Designing a small helical binder for NIP7

A tyrosine near the C-terminus of the target, the 60S ribosome subunit biogenesis protein NIP7, stands between nonpolar side chains and a short acidic stretch. A 74-residue minibinder lays its second and third helices across this site. Every structure and every effect on binding described here comes from computation, not measurement.

Target sequence: MRPLTEEETKVVFEKLANYIGRNIAYLVDNKEDPHVFRLQKDRVYYVSDKIAKFATSVARPNLMSVGICMGKFTKTGKFKLHVTSLSILSKYAKYKIWIKQNGEMPFLYGNHVLKAHIGRMSDDIPEHAGVIVYSMSDVPLGFGVSAKSTSETRNQQPTAISAFRQSDIGEYLREEDTLFT

Starting binder sequence: MLEEWEKKLEEIKEKAEKDPGEGTFEAFRELLKLAREFLRKEGEKIKKDPEFFKLFRKMAEAFWELMKRIAELQ

Predicted structure:
């Protein structure tokens, strides 16, 4: 594992900020148990500073015990969040959509969230903002990007896409994931 | 049989409860194996039968609970 470069840090934080906004400060300013972002191959891990100093080389199956895999850099240098980041994203979620039971199977099988699927949503979602997708029972199912603002979404047809799926727990369970320790 | 799948899921969840440290990581790996086997063997029923989808949803919920506990252990 190695520290992120300044440019890598910027890319990761911009992606995170789409979902958690200024709450990113809570990830980097834990004075009692400092955590850091570290790169292993193309994957970024959020790990305690103490553990990071000992984790210079870790077998791929054991990386989950070292820290939380936040996602990976693509070949073009962009950063893609993975579903294993859901524990962090849901804790600090800025914008939320709760889907009805009729939307759960489509979403967990990789489809986008339709207007008809929405049970509740945050009042102030901007267009193209990061959203955490929950069941009506407050179980986080994944995350995506709003297609329209909250106010615009309320005026959409039932079949309109309200959020573009980015990742979901079903994807991980279907072996569409990578190993995240 | 659906009941067998549910029994295996509950056994995995009990491992995490009995050993919150190492047992949580073992349960997480076992849940992934169980869920993948369930999807491979019962995939068409999951899409058509509400009771099979309900079990798949329970697996997704268990996955979230274990992932959250792993994050807390960090």
């Amino acid at each position: 594992m190695r520290p992120l470069t300044e440019e890598e840090t910027k890319v990761v934080f911009e992606k995170l900020a789409n979902y958690i906004g200024r709450n990113i400060a809570y990830l980097v300013d834990n004075k009692e148990d400092p955590h850091v972002f570290r790169l292993q191959k193309d994957r970024v891990y959020y790990v305690s500073d103490k553990i990071a100093k000992f984790a210079t080389s870790v077998a791929r199956p054991n990386l989950m015990s070292v820290g939380i895999c936040m996602g990976k850099f693509t070949k073009t240098g962009k950063f893609k969040l993975h579903v294993t980041s859901l524990s962090i994203l849901s804790k600090y979620a800025k914008y939320k959509i709760w889907i009805k039971q009729n939307g759960e199977m489509p979403f967990l099988y990789g489809n986008h969230v339709l207007k008809a699927h929405i049970g509740r949503m945050s009042d102030d979602i901007p267009e193209h903002a990061g959203v955490i997708v929950y069941s009506m029972s407050d179980v986080p199912l994944g995350f995506g990007v709003s297609a329209k603002s909250t106010s615009e979404t309320r005026n959409q047809q039932p079949t309109a896409i309200s959020a573009f799926r980015q990742s979901d727990i079903g994807e991980y369970l279907r072996e569409e994931d990578t190993l995240f320790t | 049989m659906l009941e067998e799948w549910e029994k295996k899921l509950e056994e995995i969840k009990e491992k995490a409860e009995k050993d919150p440290g190492e047992g949580t990581f073992e349960a997480f790996r076992e849940l992934l194996k169980l869920a993948r086997e369930f999807l491979r063997k019962e995939g068409e029923k999951i899409k058509k039968d509400p009771e099979f989808f309900k079990l798949f949803r329970k697996m997704a919920e268990a996955f979230w609970e274990l992932m959250k506990r792993i994050a807390e252990l960090q």

That tyrosine is target Y172. Each candidate makes one or more changes to the baseline, the best binder so far, and is compared with it.

Q: Binder E61, in helix 3, rests against target V139. What happens with E to F at position 61?

A: The candidate is far more likely to bind, by the model, and becomes the baseline. F61 meets the same valine, which probably favors a nonpolar neighbor over a carboxylate that is costly to shield from water.

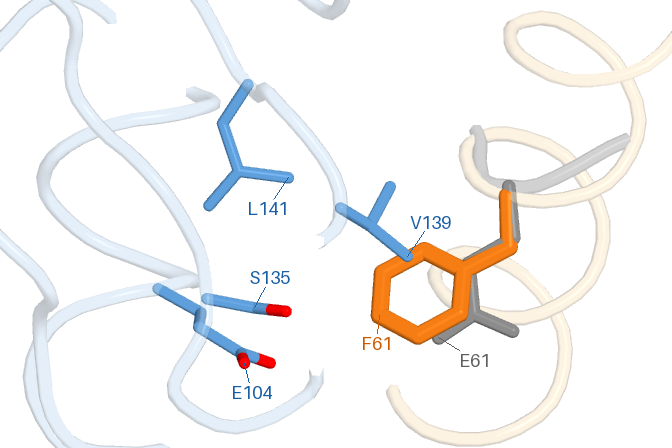
E to F at position 61, with the old side chain gray, the new one orange, and target E104, S135, V139 and L141 blue. The close-ups each come from a single predicted structure, whose polar contacts are dashed; the text goes by what most predictions agree on, which may be fewer bonds.

Q: Binder F25 touches target M64 and S65, and binder F53 touches target E104 and M105. How do F to Y at position 25 and F to W at position 53 fare?

A: The pair is predicted to be advantageous and is carried forward. Y25 keeps its partners, while W53 also reaches target L108. The larger ring may cover more nonpolar surface, but neither change is tested alone.

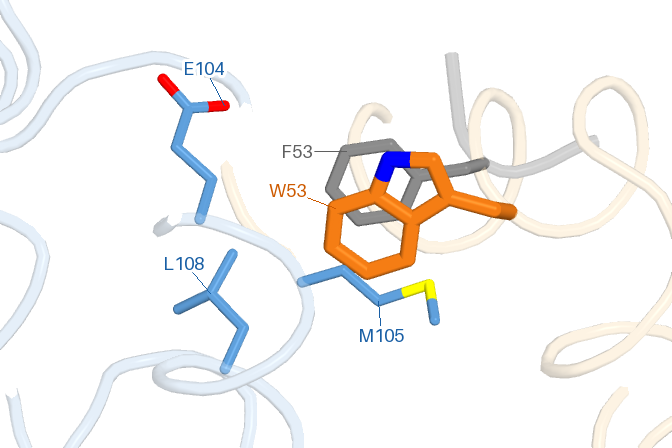
F to W at position 53, beside target E104, M105 and L108.

Q: Binder W53 contacts target E104, M105 and L108; binder F61, target V139, L141 and I169; and binder W64, target L86, S87, P140 and I169. What follows from W to M at position 53, F to I at position 61 and W to V at position 64?

A: The set is predicted to be very damaging and is dropped. M53 keeps only target M105, I61 keeps only target V139, and V64 loses target L86 and S87. Shrinking three aromatic side chains together likely leaves gaps.

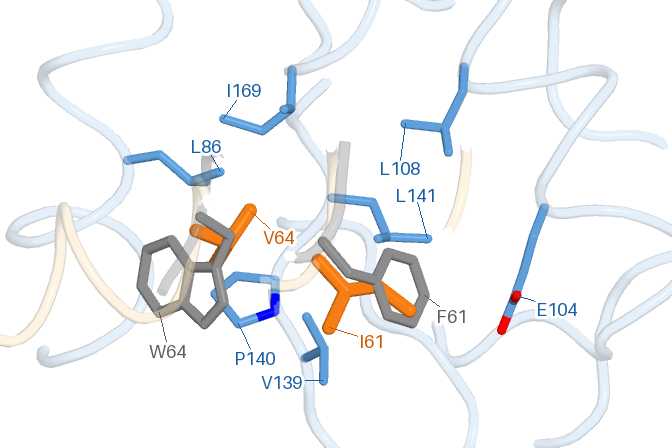
W to V at position 64 and F to I at position 61, near target L86, V139, P140 and I169.

Q: Binder A71, late in helix 3, sits against target I68. What does A to G at position 71 do?

A: By the model, this candidate is less likely to bind, so alanine stays. Glycine only grazes target I68, and its flexibility may also loosen the helix.

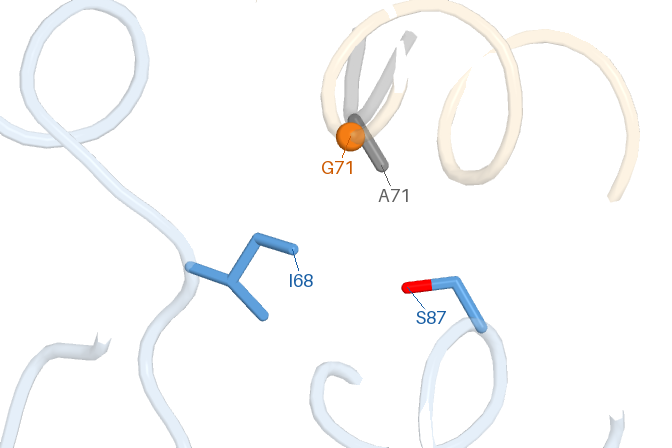
A to G at position 71, with target I68 and S87.

Q: Binder F28, in helix 2, lies on target M64 and L179. What about F to R at position 28?

A: The change is predicted to be tolerated, with no clear gain, and the baseline stands. R28 merely brushes target F180, suggesting that the ring's contacts contribute little here.

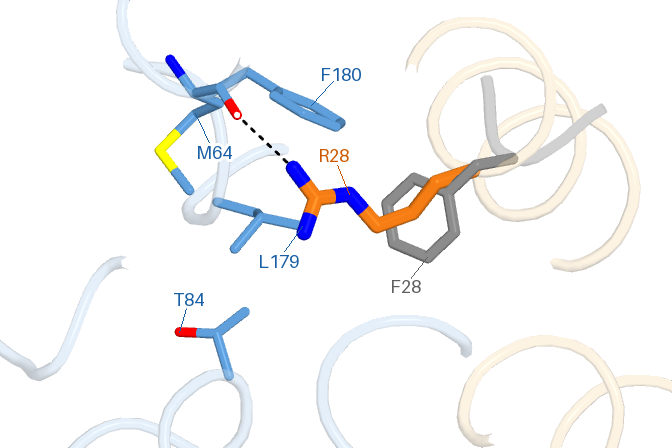
F to R at position 28, among target M64, T84, L179 and F180.

Q: Binder F28 and I70 both touch target M64, and binder F61 touches target V139, L141 and I169. What comes of F to G at position 28, F to V at position 61 and I to V at position 70?

A: Binding becomes far less likely, by the model, and none is kept. G28 has no lasting contact, V61 retains only target V139, and V70 just skims target S65. Accumulated packing losses, or glycine within a helix, could be responsible.

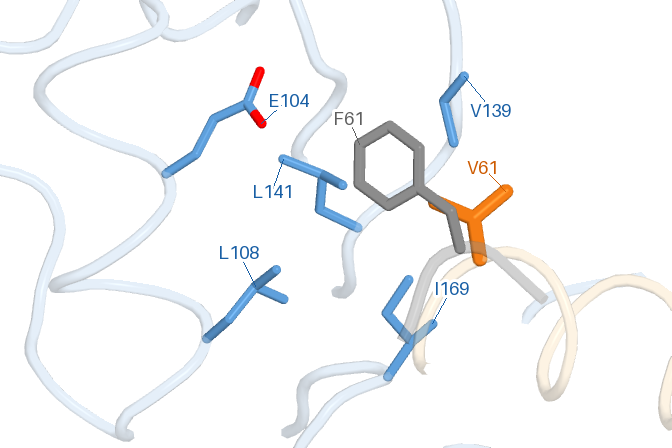
F to V at position 61, near target V139, L141 and I169.

Q: Binder M1 has no steady partner, binder A60 meets target I169, and binder F63 meets target V83, I169, L173 and L179. How do M to G at position 1, A to V at position 60 and F to W at position 63 fare?

A: Together they are predicted to be advantageous, and all enter the baseline. V60 adds target L108, and W63 spans target V83, T84, I169, Y172 and L173. G1 still has no steady contact, so fuller packing by the other two is the likelier explanation.

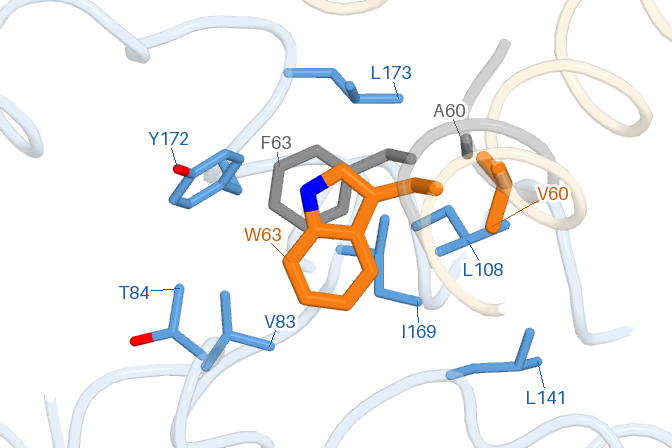
F to W at position 63 and A to V at position 60, with target V83, T84, L108, I169, Y172 and L173.

Q: Binder I46, in helix 2, leans on target Y109. What does I to V at position 46 do?

A: By the model, binding is about equally likely, and isoleucine remains. Valine still reaches the tyrosine, so the extra carbon seems dispensable.

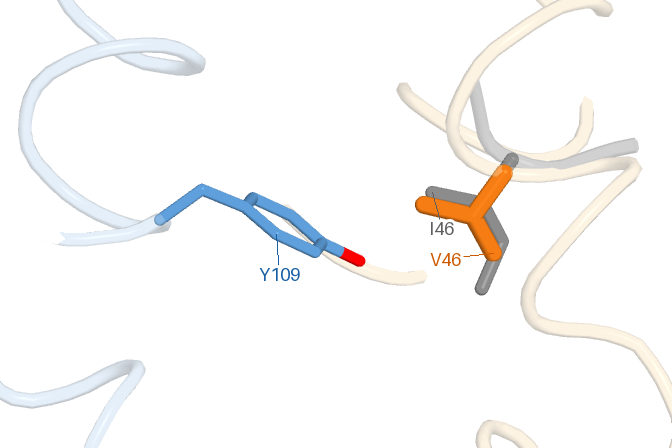
I to V at position 46, beside target Y109.

Q: Binder W53 now touches target E104 and M105, and binder W63 touches target V83, T84, I169, Y172 and L173. What follows from W to A at position 53 and W to K at position 63?

A: The pair is predicted to be severely damaging and is discarded. The binder cannot be placed reliably, so its new contacts are unknown. Removing two large rings while aiming a charge at nonpolar surface is a plausible cause.

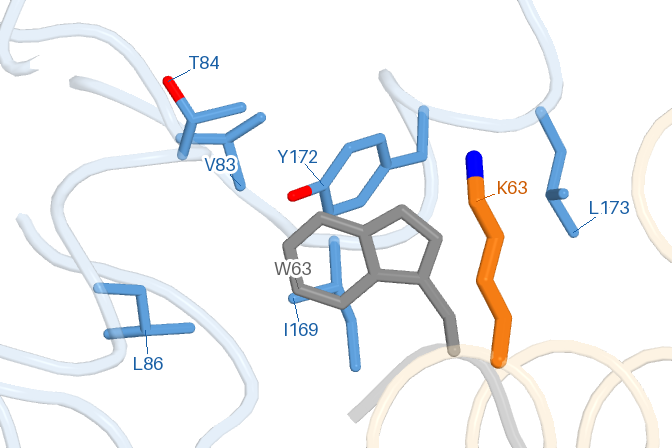
W to K at position 63, with target V83, T84, I169, Y172 and L173.

Q: Binder R36 forms salt bridges with target E176 and D177, while binder A71 lightly contacts target I68 and S87. What about R to L at position 36 with A to L at position 71?

A: This candidate is far less likely to bind, by the model, and is set aside. L36 lies against target R174 and E176 without salt bridges, and L71 sits more closely on target I68 and S87. Lost charge pairing, crowding at position 71, or both may explain it.

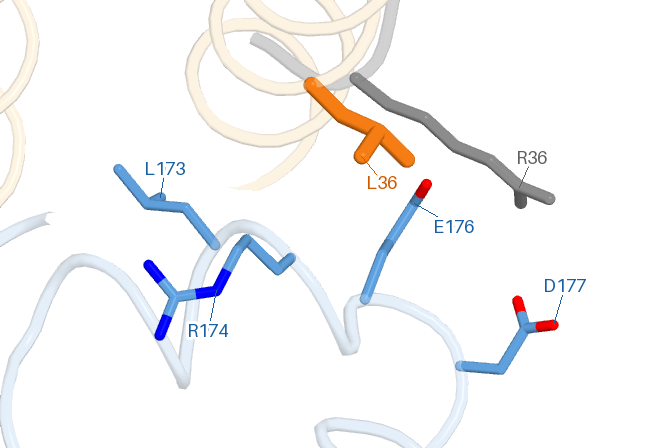
R to L at position 36, near target L173, R174, E176 and D177.

Q: Binder L39 touches target L173 and R174, binder I46 touches target Y109, and binder Q74 hydrogen-bonds to target H35 and the backbone of target M64 and I68. What comes of L to F at position 39, I to L at position 46 and Q to L at position 74?

A: The combination is predicted to be damaging, and the baseline holds. F39 loses target L173, L46 only grazes target M105 and Y109, and L74 rests on target I68 without the hydrogen bonds. Any of these losses could contribute.

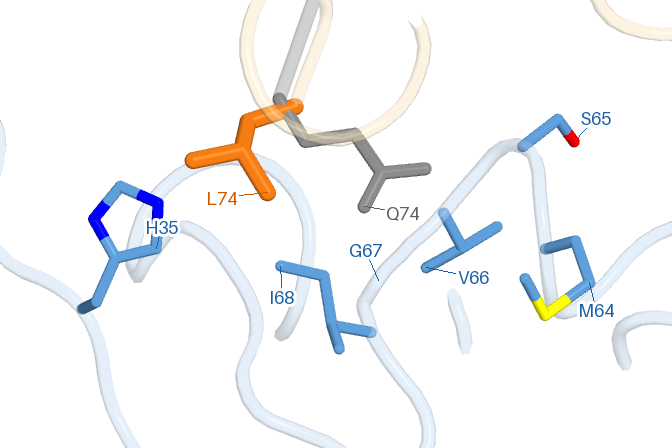
Q to L at position 74, with target H35, M64, G67 and I68.

Q: Binder A35, in helix 2, faces target L173. What happens with A to F at position 35?

A: It is predicted to be very damaging and is not kept. F35 still touches target L173, but binder F56 loses that leucine and binder L39 loses target R174. The ring probably crowds a spot suited to a methyl group.

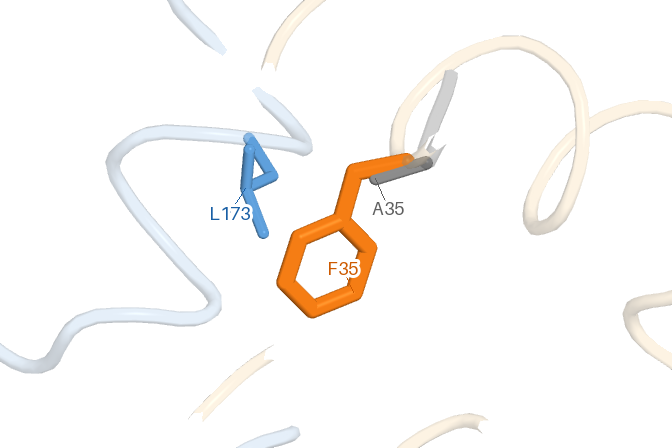
A to F at position 35, beside target L173.

Q: Binder I70 rests on target M64. How does I to M at position 70 fare?

A: Methionine is predicted to be tolerated, leaving the baseline as it is. It keeps the same partner, although binder Q74 loses its bond to target H35. Either nonpolar chain appears adequate.

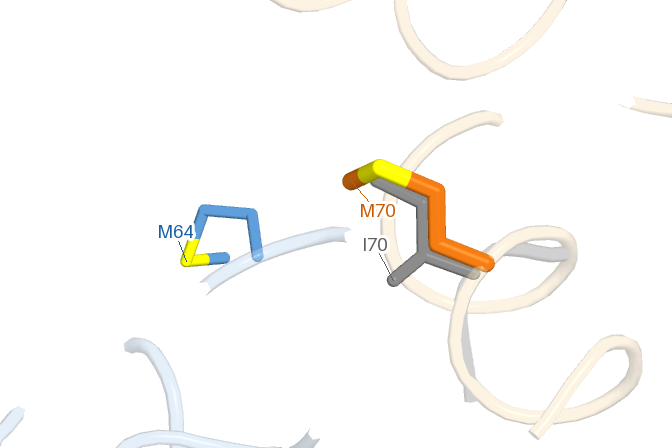
I to M at position 70, beside target M64.

Q: Binder R57, in helix 3, makes a salt bridge with target E104. What does R to I at position 57 do?

A: By the model, the candidate is much less likely to bind, so arginine stays. I57 scarcely reaches target E104 and L108, and binder V60 also loses target L108. The missing charge pair is a likely cause.

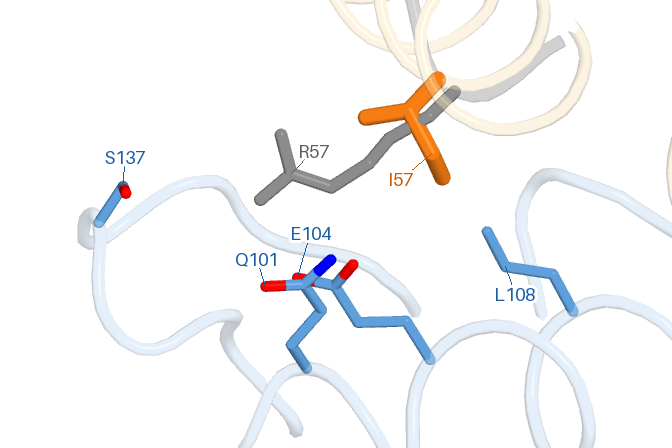
R to I at position 57, among target Q101, E104, L108 and S137.

Q: Binder F61 now contacts only target V139. What about F to I at position 61 alone?

A: The change is predicted to be tolerated, and the baseline keeps phenylalanine. I61 still meets target V139, suggesting that nonpolar character matters more than a ring. The earlier setback involving I61 may therefore lie with positions 53 and 64, though the baseline has since changed.

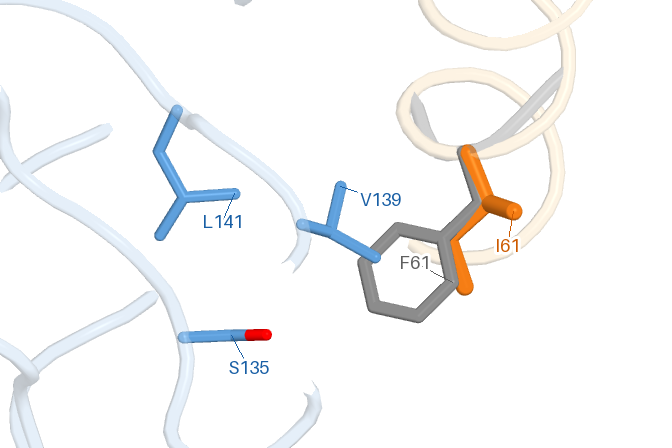
F to I at position 61, with target S135, V139 and L141.

Q: Binder V60 meets target L108 and I169, and binder W63 meets target V83, T84, I169, Y172 and L173. What follows from V to A at position 60 and W to L at position 63?

A: Binding is far less likely, by the model, and both are dropped. The smaller side chains make only glancing contacts around target I169 and L173, probably leaving the center underfilled.

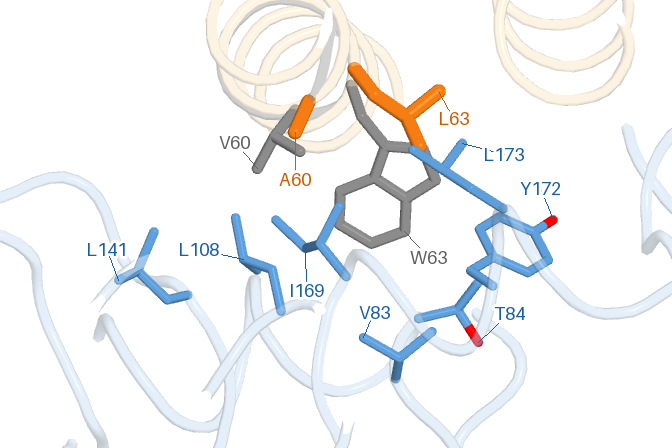
W to L at position 63 and V to A at position 60, near target L108, I169, Y172 and L173.

Q: Binder F28 touches target M64 and Y172; binder L32, target Y172 and E176; and binder F56, target Y109 and L173. How do F to L at position 28, L to W at position 32 and F to I at position 56 fare?

A: The set is predicted to be strongly damaging and is not adopted. L28 and W32 both hydrogen-bond to target Y172, but I56 loses steady contact. That loss, or the bulk of W32, may outweigh the new bonds.

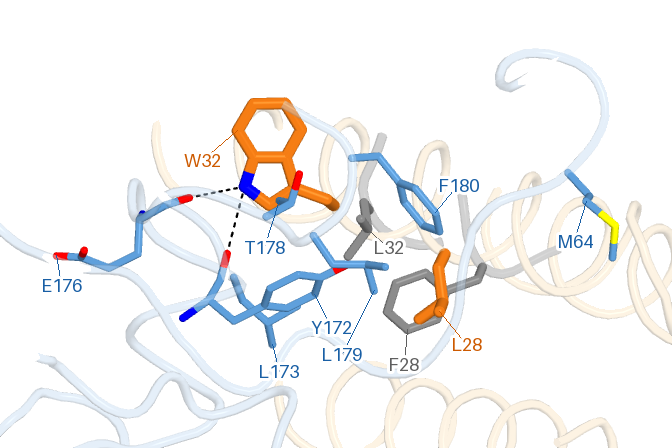
L to W at position 32 and F to L at position 28, with target M64, Y172, E176 and F180.

The best design overall is the seventh candidate, which carries G1, Y25, W53, V60, F61 and W63. By the model, it is far more likely to bind than the start, and its interface is predicted with confidence.

Final binder sequence: GLEEWEKKLEEIKEKAEKDPGEGTYEAFRELLKLAREFLRKEGEKIKKDPEFWKLFRKMVFAWWELMKRIAELQ

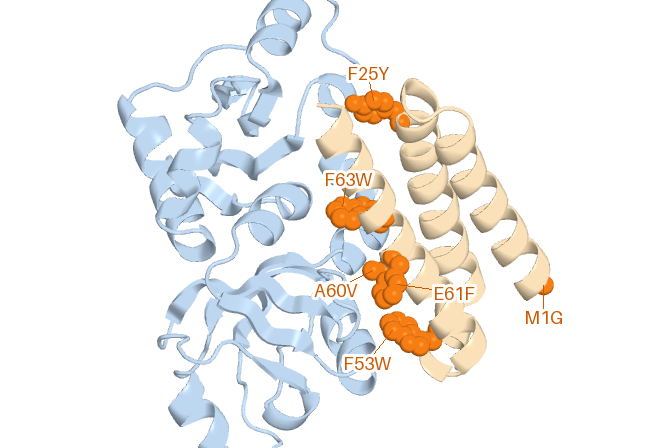
The final complex, with the target pale blue, the binder pale orange and side chains that differ from the start as orange spheres.

The predictions favor a well-filled nonpolar face on helix 3. Binder V60 and W63 cover the patch around target I169, flanked by binder W53 on target M105 and binder W64 on target L86 and P140, though their support comes from grouped changes. Position 61 favors phenylalanine or isoleucine against target V139.

Around this core, the predictions favor binder R57 paired with target E104, and alanine at positions 35 and 71. With less certainty, they favor binder R36 beside target E176 and D177, binder F56 on target L173, and binder Q74 bonded to the target backbone. Positions 28, 46 and 70 allow some variation. The predictions disfavor charge on the nonpolar core, shrinking several core side chains together, losing salt bridges, bulk at position 35 and glycine at position 71.